An arginine in a loop is the most distinctive residue of this site, where it is met by a cluster of antibody aspartates. The target is a surface-adhesin protein E-like domain-containing protein from Betaproteobacteria, and the binder is an antibody Fv. Every structure here, and every rise, fall or lack of change in binding, is a computed estimate rather than a measurement.

Target sequence: MKKLCATLFALAATMAHAEWVKIDVKSSDQIERFIDPNRIRQSGPMNTMRRVWELSNLPTRMPNTARSIKSYIEYDCKDRRIRTIEEAFFSQHFAQGEPLAAMNQATKLGDWRDMGKGGADEMIFDRVCPSG

Starting Fv: VH: DVQLQESGPGLVKPSQSLSLTCSVTGYSFTTSINWNWIRQFPGNKLEWMGYIDDDGITGYNPSLKNRVSITRDTSKNQFFLKLNSVTAEDTARYYCTRTRLGISYWGQGTLVTVSA VL: DIVMTQSQKFMSTSVGDRVSITCKASQNIRGVLAWYQQKPGQSPKLLIYSASTRHTGVPDRFTGSGSGTDFTLTINNMKSEDLADYFCQQQYIGPSTFGAGTKLELK

This is the structural model for those sequences.
Amino acid sequence: MKKLCATLFALAATMAHAEWVKIDVKSSDQIERFIDPNRIRQSGPMNTMRRVWELSNLPTRMPNTARSIKSYIEYDCKDRRIRTIEEAFFSQHFAQGEPLAAMNQATKLGDWRDMGKGGADEMIFDRVCPSG
Amino acid sequence: DVQLQESGPGLVKPSQSLSLTCSVTGYSFTTSINWNWIRQFPGNKLEWMGYIDDDGITGYNPSLKNRVSITRDTSKNQFFLKLNSVTAEDTARYYCTRTRLGISYWGQGTLVTVSA
Amino acid sequence: DIVMTQSQKFMSTSVGDRVSITCKASQNIRGVLAWYQQKPGQSPKLLIYSASTRHTGVPDRFTGSGSGTDFTLTINNMKSEDLADYFCQQQYIGPSTFGAGTKLELK
Repeated sequence: MKKLCATLFALAATMAHAEWVKIDVKSSDQIERFIDPNRIRQSGPMNTMRRVWELSNLPTRMPNTARSIKSYIEYDCKDRRIRTIEEAFFSQHFAQGEPLAAMNQATKLGDWRDMGKGGADEMIFDRVCPSG
Repeated sequence: DVQLQESGPGLVKPSQSLSLTCSVTGYSFTTSINWNWIRQFPGNKLEWMGYIDDDGITGYNPSLKNRVSITRDTSKNQFFLKLNSVTAEDTARYYCTRTRLGISYWGQGTLVTVSA
Repeated sequence: DIVMTQSQKFMSTSVGDRVSITCKASQNIRGVLAWYQQKPGQSPKLLIYSASTRHTGVPDRFTGSGSGTDFTLTINNMKSEDLADYFCQQQYIGPSTFGAGTKLELK
């Protein structure tokens, strides 16, 4: 019966980052980037969009003292665009520690933008969107 | 309540080093703190100079990187600014600040004049 | 470096007015923006952080809004004690940077 699913759950249970899967980004900015594959949601008309929780672990602290960013991102798989639905900033890596004051406003909710070439956005898009 | 107080010489000659002390009181030990130096020039322009954090890690404004260093003495609740090779353009009011989770507290500031 | 632009250096206003001070970032700063008030002879005092969160003790007449690159500090029912310089600061990417300031003056 679901041998692969049981194996994946067992491996996730033994790893320190059971919910976050790292994205191998070619960039040298030293930001570690992750997605949560267990919380990918289909959205939009005809389910052509994907909503993904993403995490960035910063190598150095932001001026506001955040060390990680947890973002809810929507990918338009048809038109190859992305937008940020909401973000939260945390004082420690992996969205641990104290959250900074509320992310009540999604930055430019509904504002679509193009993906960068060869970056984390495109890699995540290829992973969560159906291939042609 | 956290209180910060700057101290140091108010007059420095060109080509010498500027050294300032920030004394911190009312501090409760906690994490996720940046201890910053910020200066305000005549004409009110503000410039962030750099920080030292609660782990002792520093970050500097690239425009000042070769001249600025920030250190701390945790046993005395103090942190320090050193700015080398000063010129008249470094004349400003120097503030020490504490930032935690987006909230910043500022000292009163100390005026430093660089003059021959 | 992220450039923070306050296009109005001076703004004339009257007691009781609604005043809006703008700040524009040269790139998306994800709402990680602070507003400060500075009166003559005083250090800057934090009003708003994270674009819209009032710091403790700041009167309700001060509100922050905006996202991405365009931010606004609004003072409703302006009072004479609100005559000051106002600065925005991005706290997103080092080096942290400030706008040049906006001075509120009486008409």

Numbering runs sequentially along each chain and follows no antibody scheme. That arginine is target R61, which forms salt bridges with heavy-chain D53 and D54. The loop continues through M62, P63, N64 and T65, held by both antibody chains. Nearby, target R67 pairs with heavy-chain D53 and D55, target E98 with heavy-chain R100, and target E87 with light-chain R30. Each variant is built on, and compared with, the incumbent, the best design so far.

## Variant 1: heavy-chain 53

Heavy-chain D53K is predicted to diminish binding sharply. In CDR-H2, the aspartate lies against target R61 and forms salt bridges with R61 and R67. Lysine puts a positive charge beside those arginines, so repulsion is the likely cause, although the variant yields no reliable pose in which to check. The starting design remains the incumbent.

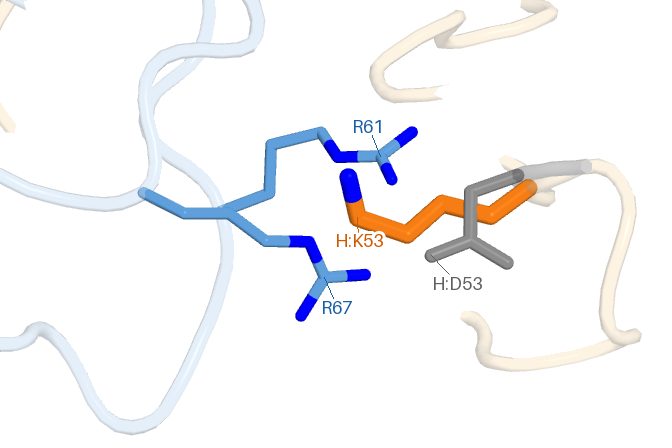
Heavy-chain D53K laid onto the earlier design's pose by target R61 and R67, with the old side chain gray, the new one orange and target residues blue. Only one of the repeated predictions is pictured each time, with dashes for its possible hydrogen bonds; the text counts only contacts that most of the models share.

## Variant 2: heavy-chain 33 and light-chain 94

Heavy-chain I33V + light-chain G94N gives a predicted gain. In CDR-L3, the glycine only grazes target P63, whereas asparagine rests against it and hydrogen-bonds to the backbone of R61. In CDR-H1, valine lacks the backbone hydrogen bond that I33 makes to target R61 and has only faint contact with R61 and T65.

Elsewhere, heavy-chain S32 gains a hydrogen bond to target S91, heavy-chain N34 meets R61, and light-chain S50 meets M103. The asparagine at light-chain 94 is a plausible contributor, but neither swap is tested alone. Both are carried forward.

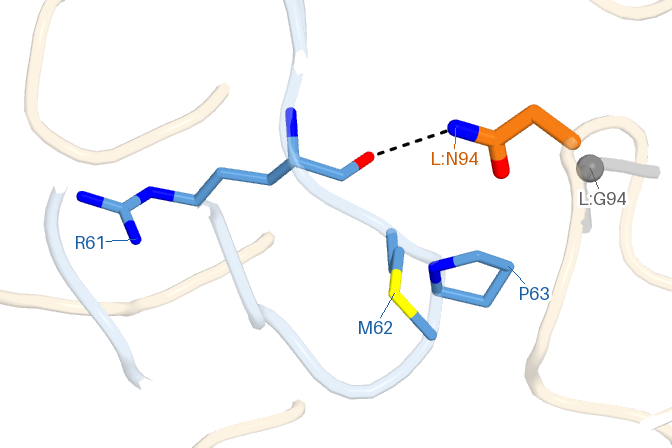
Light-chain G94N with target R61, M62 and P63.

## Variant 3: light-chain 31

With light-chain G31N, computed binding goes up. This CDR-L1 glycine hardly reaches M103, in a target helix, while asparagine packs against it, probably filling space that glycine leaves empty. Light-chain Y92 also picks up target F89, and heavy-chain D55 pairs with R67. In exchange, light-chain V32 loses target M62 and light-chain S50 loses M103. This variant becomes the incumbent.

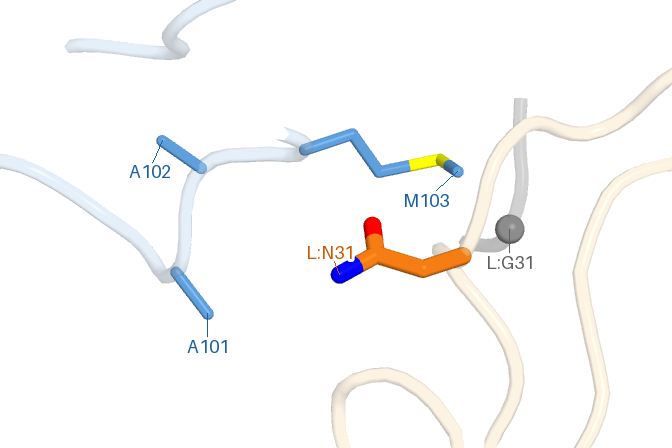
Light-chain G31N with target A101, A102 and M103.

## Variant 4: light-chain 96

Light-chain S96T leaves predicted binding about the same. Serine and threonine both sit against target P63, so the added methyl group seems to fit without contributing much. Light-chain N31 gains a hydrogen bond to the backbone of target A102, and light-chain V32 trades F89 for M103. The incumbent keeps its serine.

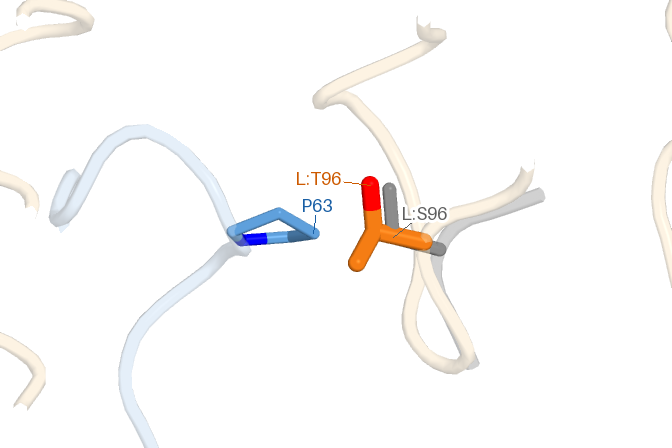
Light-chain S96T with target P63.

## Variant 5: heavy-chain 57

Heavy-chain I57K brings a large predicted loss. The CDR-H2 isoleucine only brushes target P59, T60 and R67, but lysine brings its positive charge close to R67. Repulsion probably explains how so peripheral a position can cost so much. Heavy-chain N34 also loses target R61 and light-chain Y92 loses F89, while light-chain R30 and V32 gain contact with I69 and M62, respectively. The swap is dropped.

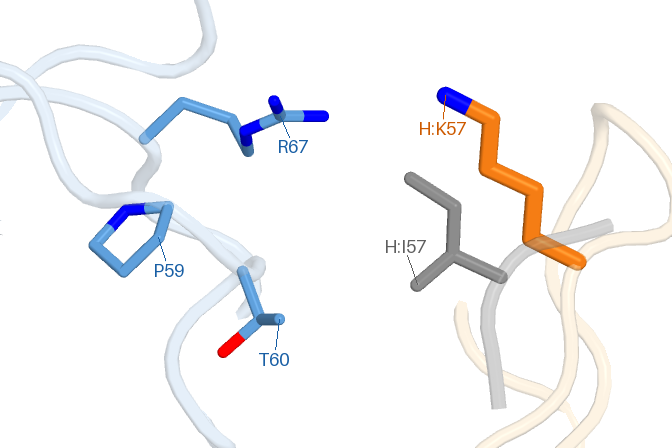
Heavy-chain I57K with target P59, T60 and R67.

## Variant 6: light-chain 92

The light-chain Y92H variant is predicted to bind far more weakly. The CDR-L3 tyrosine lies on target M62 and F89, a hydrophobic patch. Histidine is smaller and more polar and may cover that patch poorly, but no dependable pose emerges to show this. The tyrosine stays.

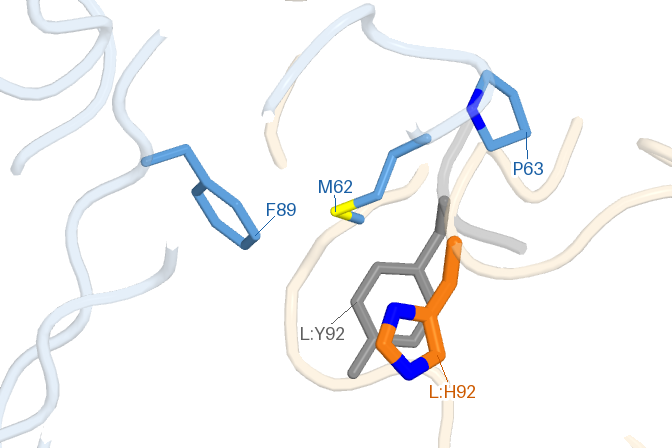
Light-chain Y92H with target M62, P63 and F89.

## Variant 7: heavy-chain 55, 59 and 101, light-chain 93

Heavy-chain D55E + heavy-chain G59A + heavy-chain L101H + light-chain I93S is predicted to boost binding. Where D55 pairs with target R67, the longer glutamate reaches both R61 and R67. In CDR-H3, histidine keeps the leucine's backbone hydrogen bonds to target N64 and T65 and its packing against E98 and L100, and adds a hydrogen bond to E98.

Heavy-chain 59 has no lasting target contact before or after, and light-chain 93 just skims P63 either way. Heavy-chain Y51 gains contact with target R61, while heavy-chain S32 loses its bond to S91 and heavy-chain T99 leaves N64. Better polar pairing is a reasonable explanation, though no single swap can be credited. All four enter the incumbent.

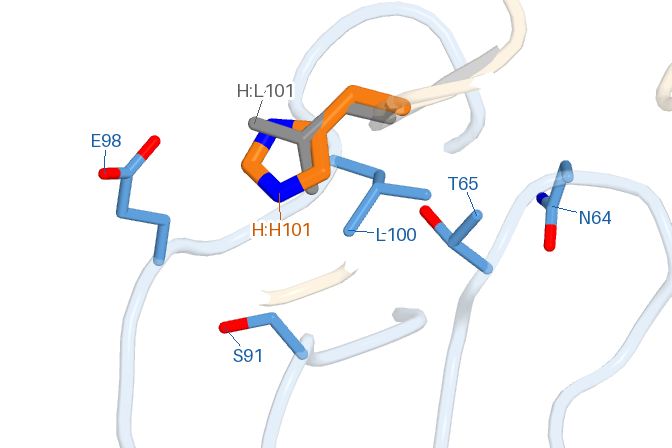
Heavy-chain L101H with target N64, T65, S91, E98 and L100.

## Variant 8: heavy-chain 102

Computed binding goes down with heavy-chain G102R. Arginine retains the glycine's backbone hydrogen bond with target N64 and adds packing against N64 and A101. Heavy-chain S32 gains a hydrogen bond to target S91, and light-chain Q91 gains one to N64. However, neighboring heavy-chain H101 loses its backbone pairing with N64, which suggests that the bulky side chain disturbs the fit of CDR-H3. Glycine is retained.

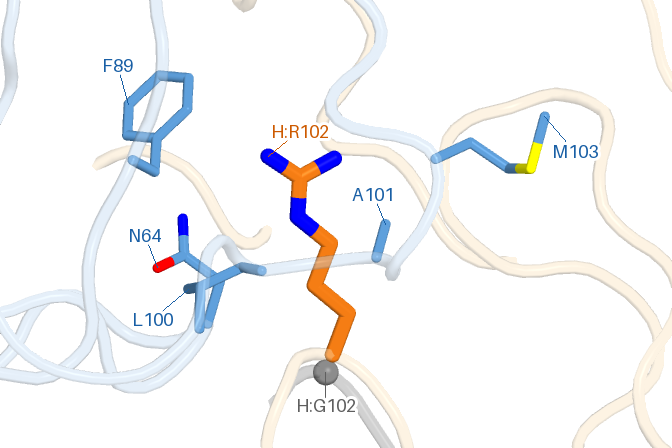
Heavy-chain G102R with target N64, F89, L100, A101 and M103.

## Variant 9: heavy-chain 29 and 34

Heavy-chain F29Y + N34V makes no appreciable difference to computed binding. Neither aromatic residue at position 29 holds a contact with the target. Valine at 34 keeps the asparagine's packing against target R61 and T65 but cannot make its hydrogen bond to the M62 backbone. Neither swap is adopted.

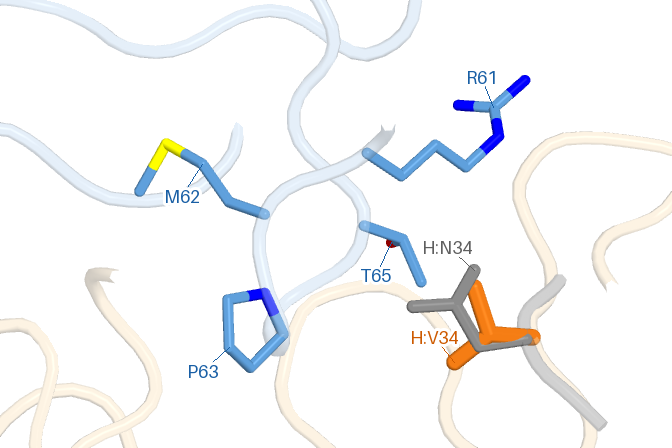
Heavy-chain N34V with target R61, M62, P63 and T65.

## Variant 10: heavy-chain 51 and light-chain 50

Predicted binding holds level with heavy-chain Y51V + light-chain S50G. The tyrosine rests on target R61 and hydrogen-bonds to its backbone, and valine does neither. Light-chain 50 stays at the fringe of the target helix, near M103 as serine and near A102 and M103 as glycine.

Heavy-chain S32 and T99 lose contacts with target T65, and heavy-chain N34 with R61. Meanwhile, heavy-chain I57 settles against target T60, and light-chain Y49 and T53 against A102. These shifts may offset one another. The incumbent stands.

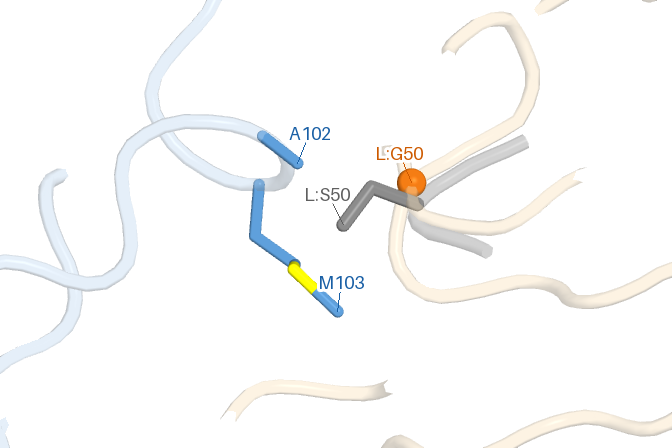
Light-chain S50G with target A102 and M103.

## Variant 11: light-chain 92

The light-chain Y92M variant is predicted to bind about as tightly as the incumbent. Methionine covers target M62 and F89 as tyrosine does. Taken with Y92H, this suggests that nonpolar bulk matters more here than a ring. Heavy-chain H101 loses its hydrogen bond to target E98 and light-chain V32 leaves F89, at no evident net cost. The swap is not carried forward.

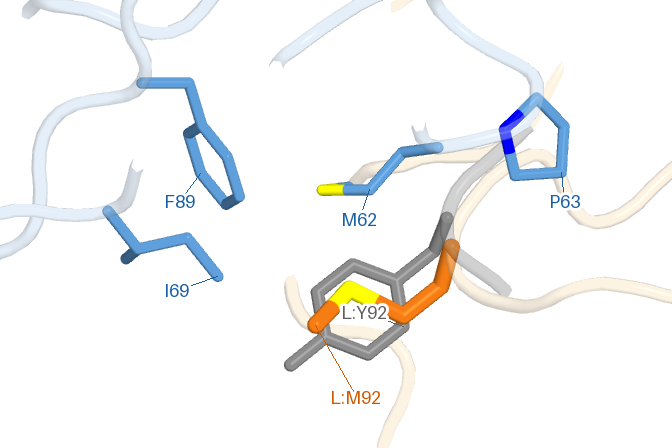
Light-chain Y92M with target M62, P63, I69 and F89.

## Variant 12: heavy-chain 34

Heavy-chain N34V on its own is neutral for predicted binding. Valine again preserves packing against target R61 and T65, so the asparagine's bond to the M62 backbone appears dispensable. Heavy-chain S32 gains target S91 and light-chain Y49 gains A102, while the contacts of heavy-chain T99 with T65, heavy-chain H101's hydrogen bond to E98, and light-chain V32's packing on F89 lapse. Asparagine stays.

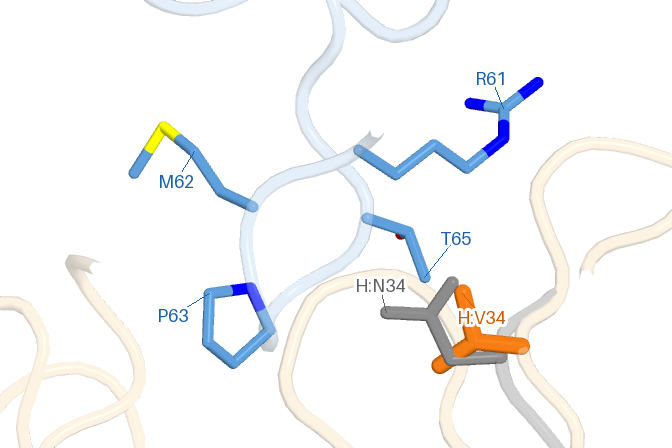
Heavy-chain N34V with target R61, M62, P63 and T65.

## Variant 13: light-chain 96

Light-chain S96T, now on the newer incumbent, again leaves computed binding essentially unchanged. Threonine touches target P63 as serine does, and no other contacts shift. Either small side chain appears to serve, and the incumbent is kept.

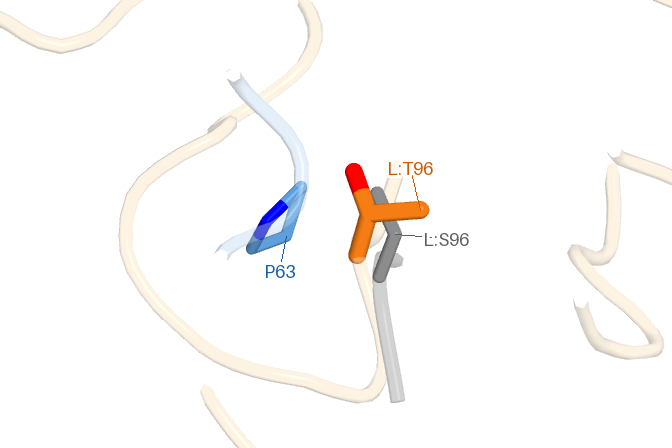
Light-chain S96T with target P63.

## Variant 14: heavy-chain 100 and 101, light-chain 92 and 94

Heavy-chain R100H + heavy-chain H101M + light-chain Y92N + light-chain N94Y sends computed binding steeply down. In the incumbent, the heavy-chain pair holds target E98 by a salt bridge and a hydrogen bond, light-chain Y92 covers M62 and F89, and light-chain N94 engages R61 and P63. The variant has no trustworthy pose. A polar residue at light-chain 92 echoes Y92H, but any of the swaps could be responsible. None is kept.

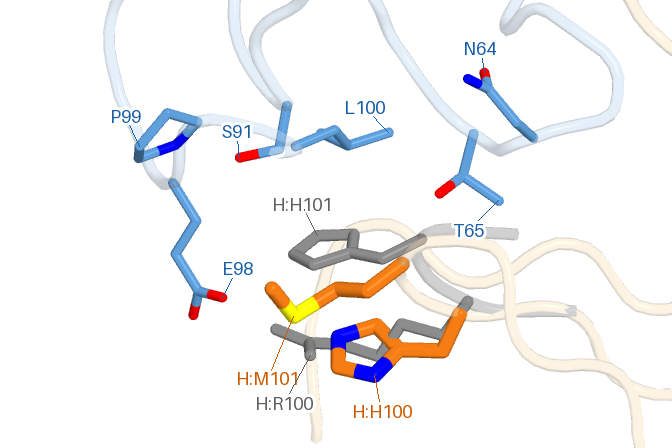
Heavy-chain H101M and R100H laid onto the earlier design's pose, with target N64, T65, S91, E98, P99 and L100.

## Variant 15: heavy-chain 57 and 100, light-chain 50 and 96

Heavy-chain I57L + heavy-chain R100S + light-chain S50N + light-chain S96Q results in a predicted loss. Serine at heavy-chain 100 gives up the salt bridge with target E98 and only grazes N64 and T65, and heavy-chain T99 loses T65. Heavy-chain 57 and light-chain 50 remain marginal, and light-chain 96 still lies against target P63. The missing salt bridge is the likeliest cause, though R100S is not isolated. The incumbent is unchanged.

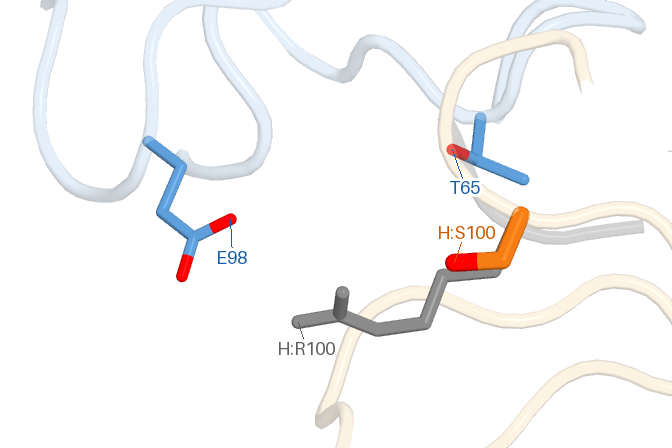
Heavy-chain R100S with target T65 and E98.

## The resulting design

The best design overall is variant 7. It carries heavy-chain I33V + D55E + G59A + L101H and light-chain G31N + I93S + G94N. It is predicted to bind far more tightly than the starting Fv, and its interface is modelled with confidence.

Final Fv: VH: DVQLQESGPGLVKPSQSLSLTCSVTGYSFTTSVNWNWIRQFPGNKLEWMGYIDDEGITAYNPSLKNRVSITRDTSKNQFFLKLNSVTAEDTARYYCTRTRHGISYWGQGTLVTVSA VL: DIVMTQSQKFMSTSVGDRVSITCKASQNIRNVLAWYQQKPGQSPKLLIYSASTRHTGVPDRFTGSGSGTDFTLTINNMKSEDLADYFCQQQYSNPSTFGAGTKLELK

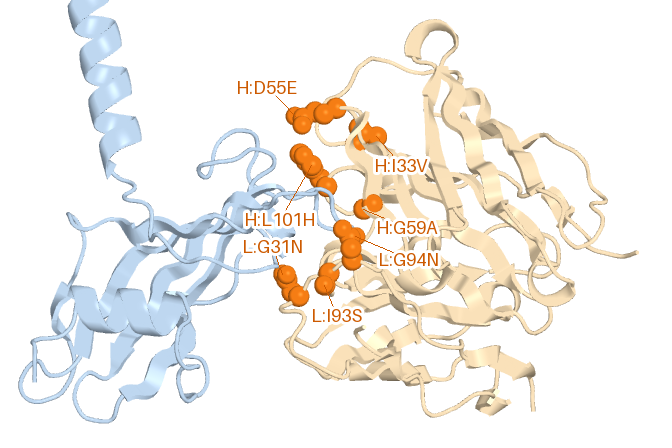
The whole final complex, with the target pale blue, the binder pale orange and side chains that differ from the start as orange spheres.

## What this target wants

The predictions favor an acidic CDR-H2 facing target R61 and R67, with aspartates at heavy-chain 53 and 54 and an acid at 55, glutamate in the best design. They strongly disfavor lysine at heavy-chain 53 or 57.

In CDR-H3, they favor keeping the backbone of heavy-chain 101 and 102 paired with target N64, with glycine rather than a bulky arginine at 102. Target E98 is met by heavy-chain R100 and H101. Both variants that replace R100 are predicted to bind more weakly, though each carries other swaps.

On the light chain, the predictions favor asparagine over glycine at 31, against target M103, and a large side chain with ample nonpolar surface at 92, over M62 and F89. Tyrosine or methionine serves there, while histidine is best avoided. Light-chain N94 against target R61 and P63 is worth keeping, although its predicted gain is shared with heavy-chain I33V. Light-chain R30 at target E87 and Q91 at P63 and N64 also support the modelled interface but are never varied. There is room for valine at heavy-chain 34 and threonine at light-chain 96, with no predicted benefit from either.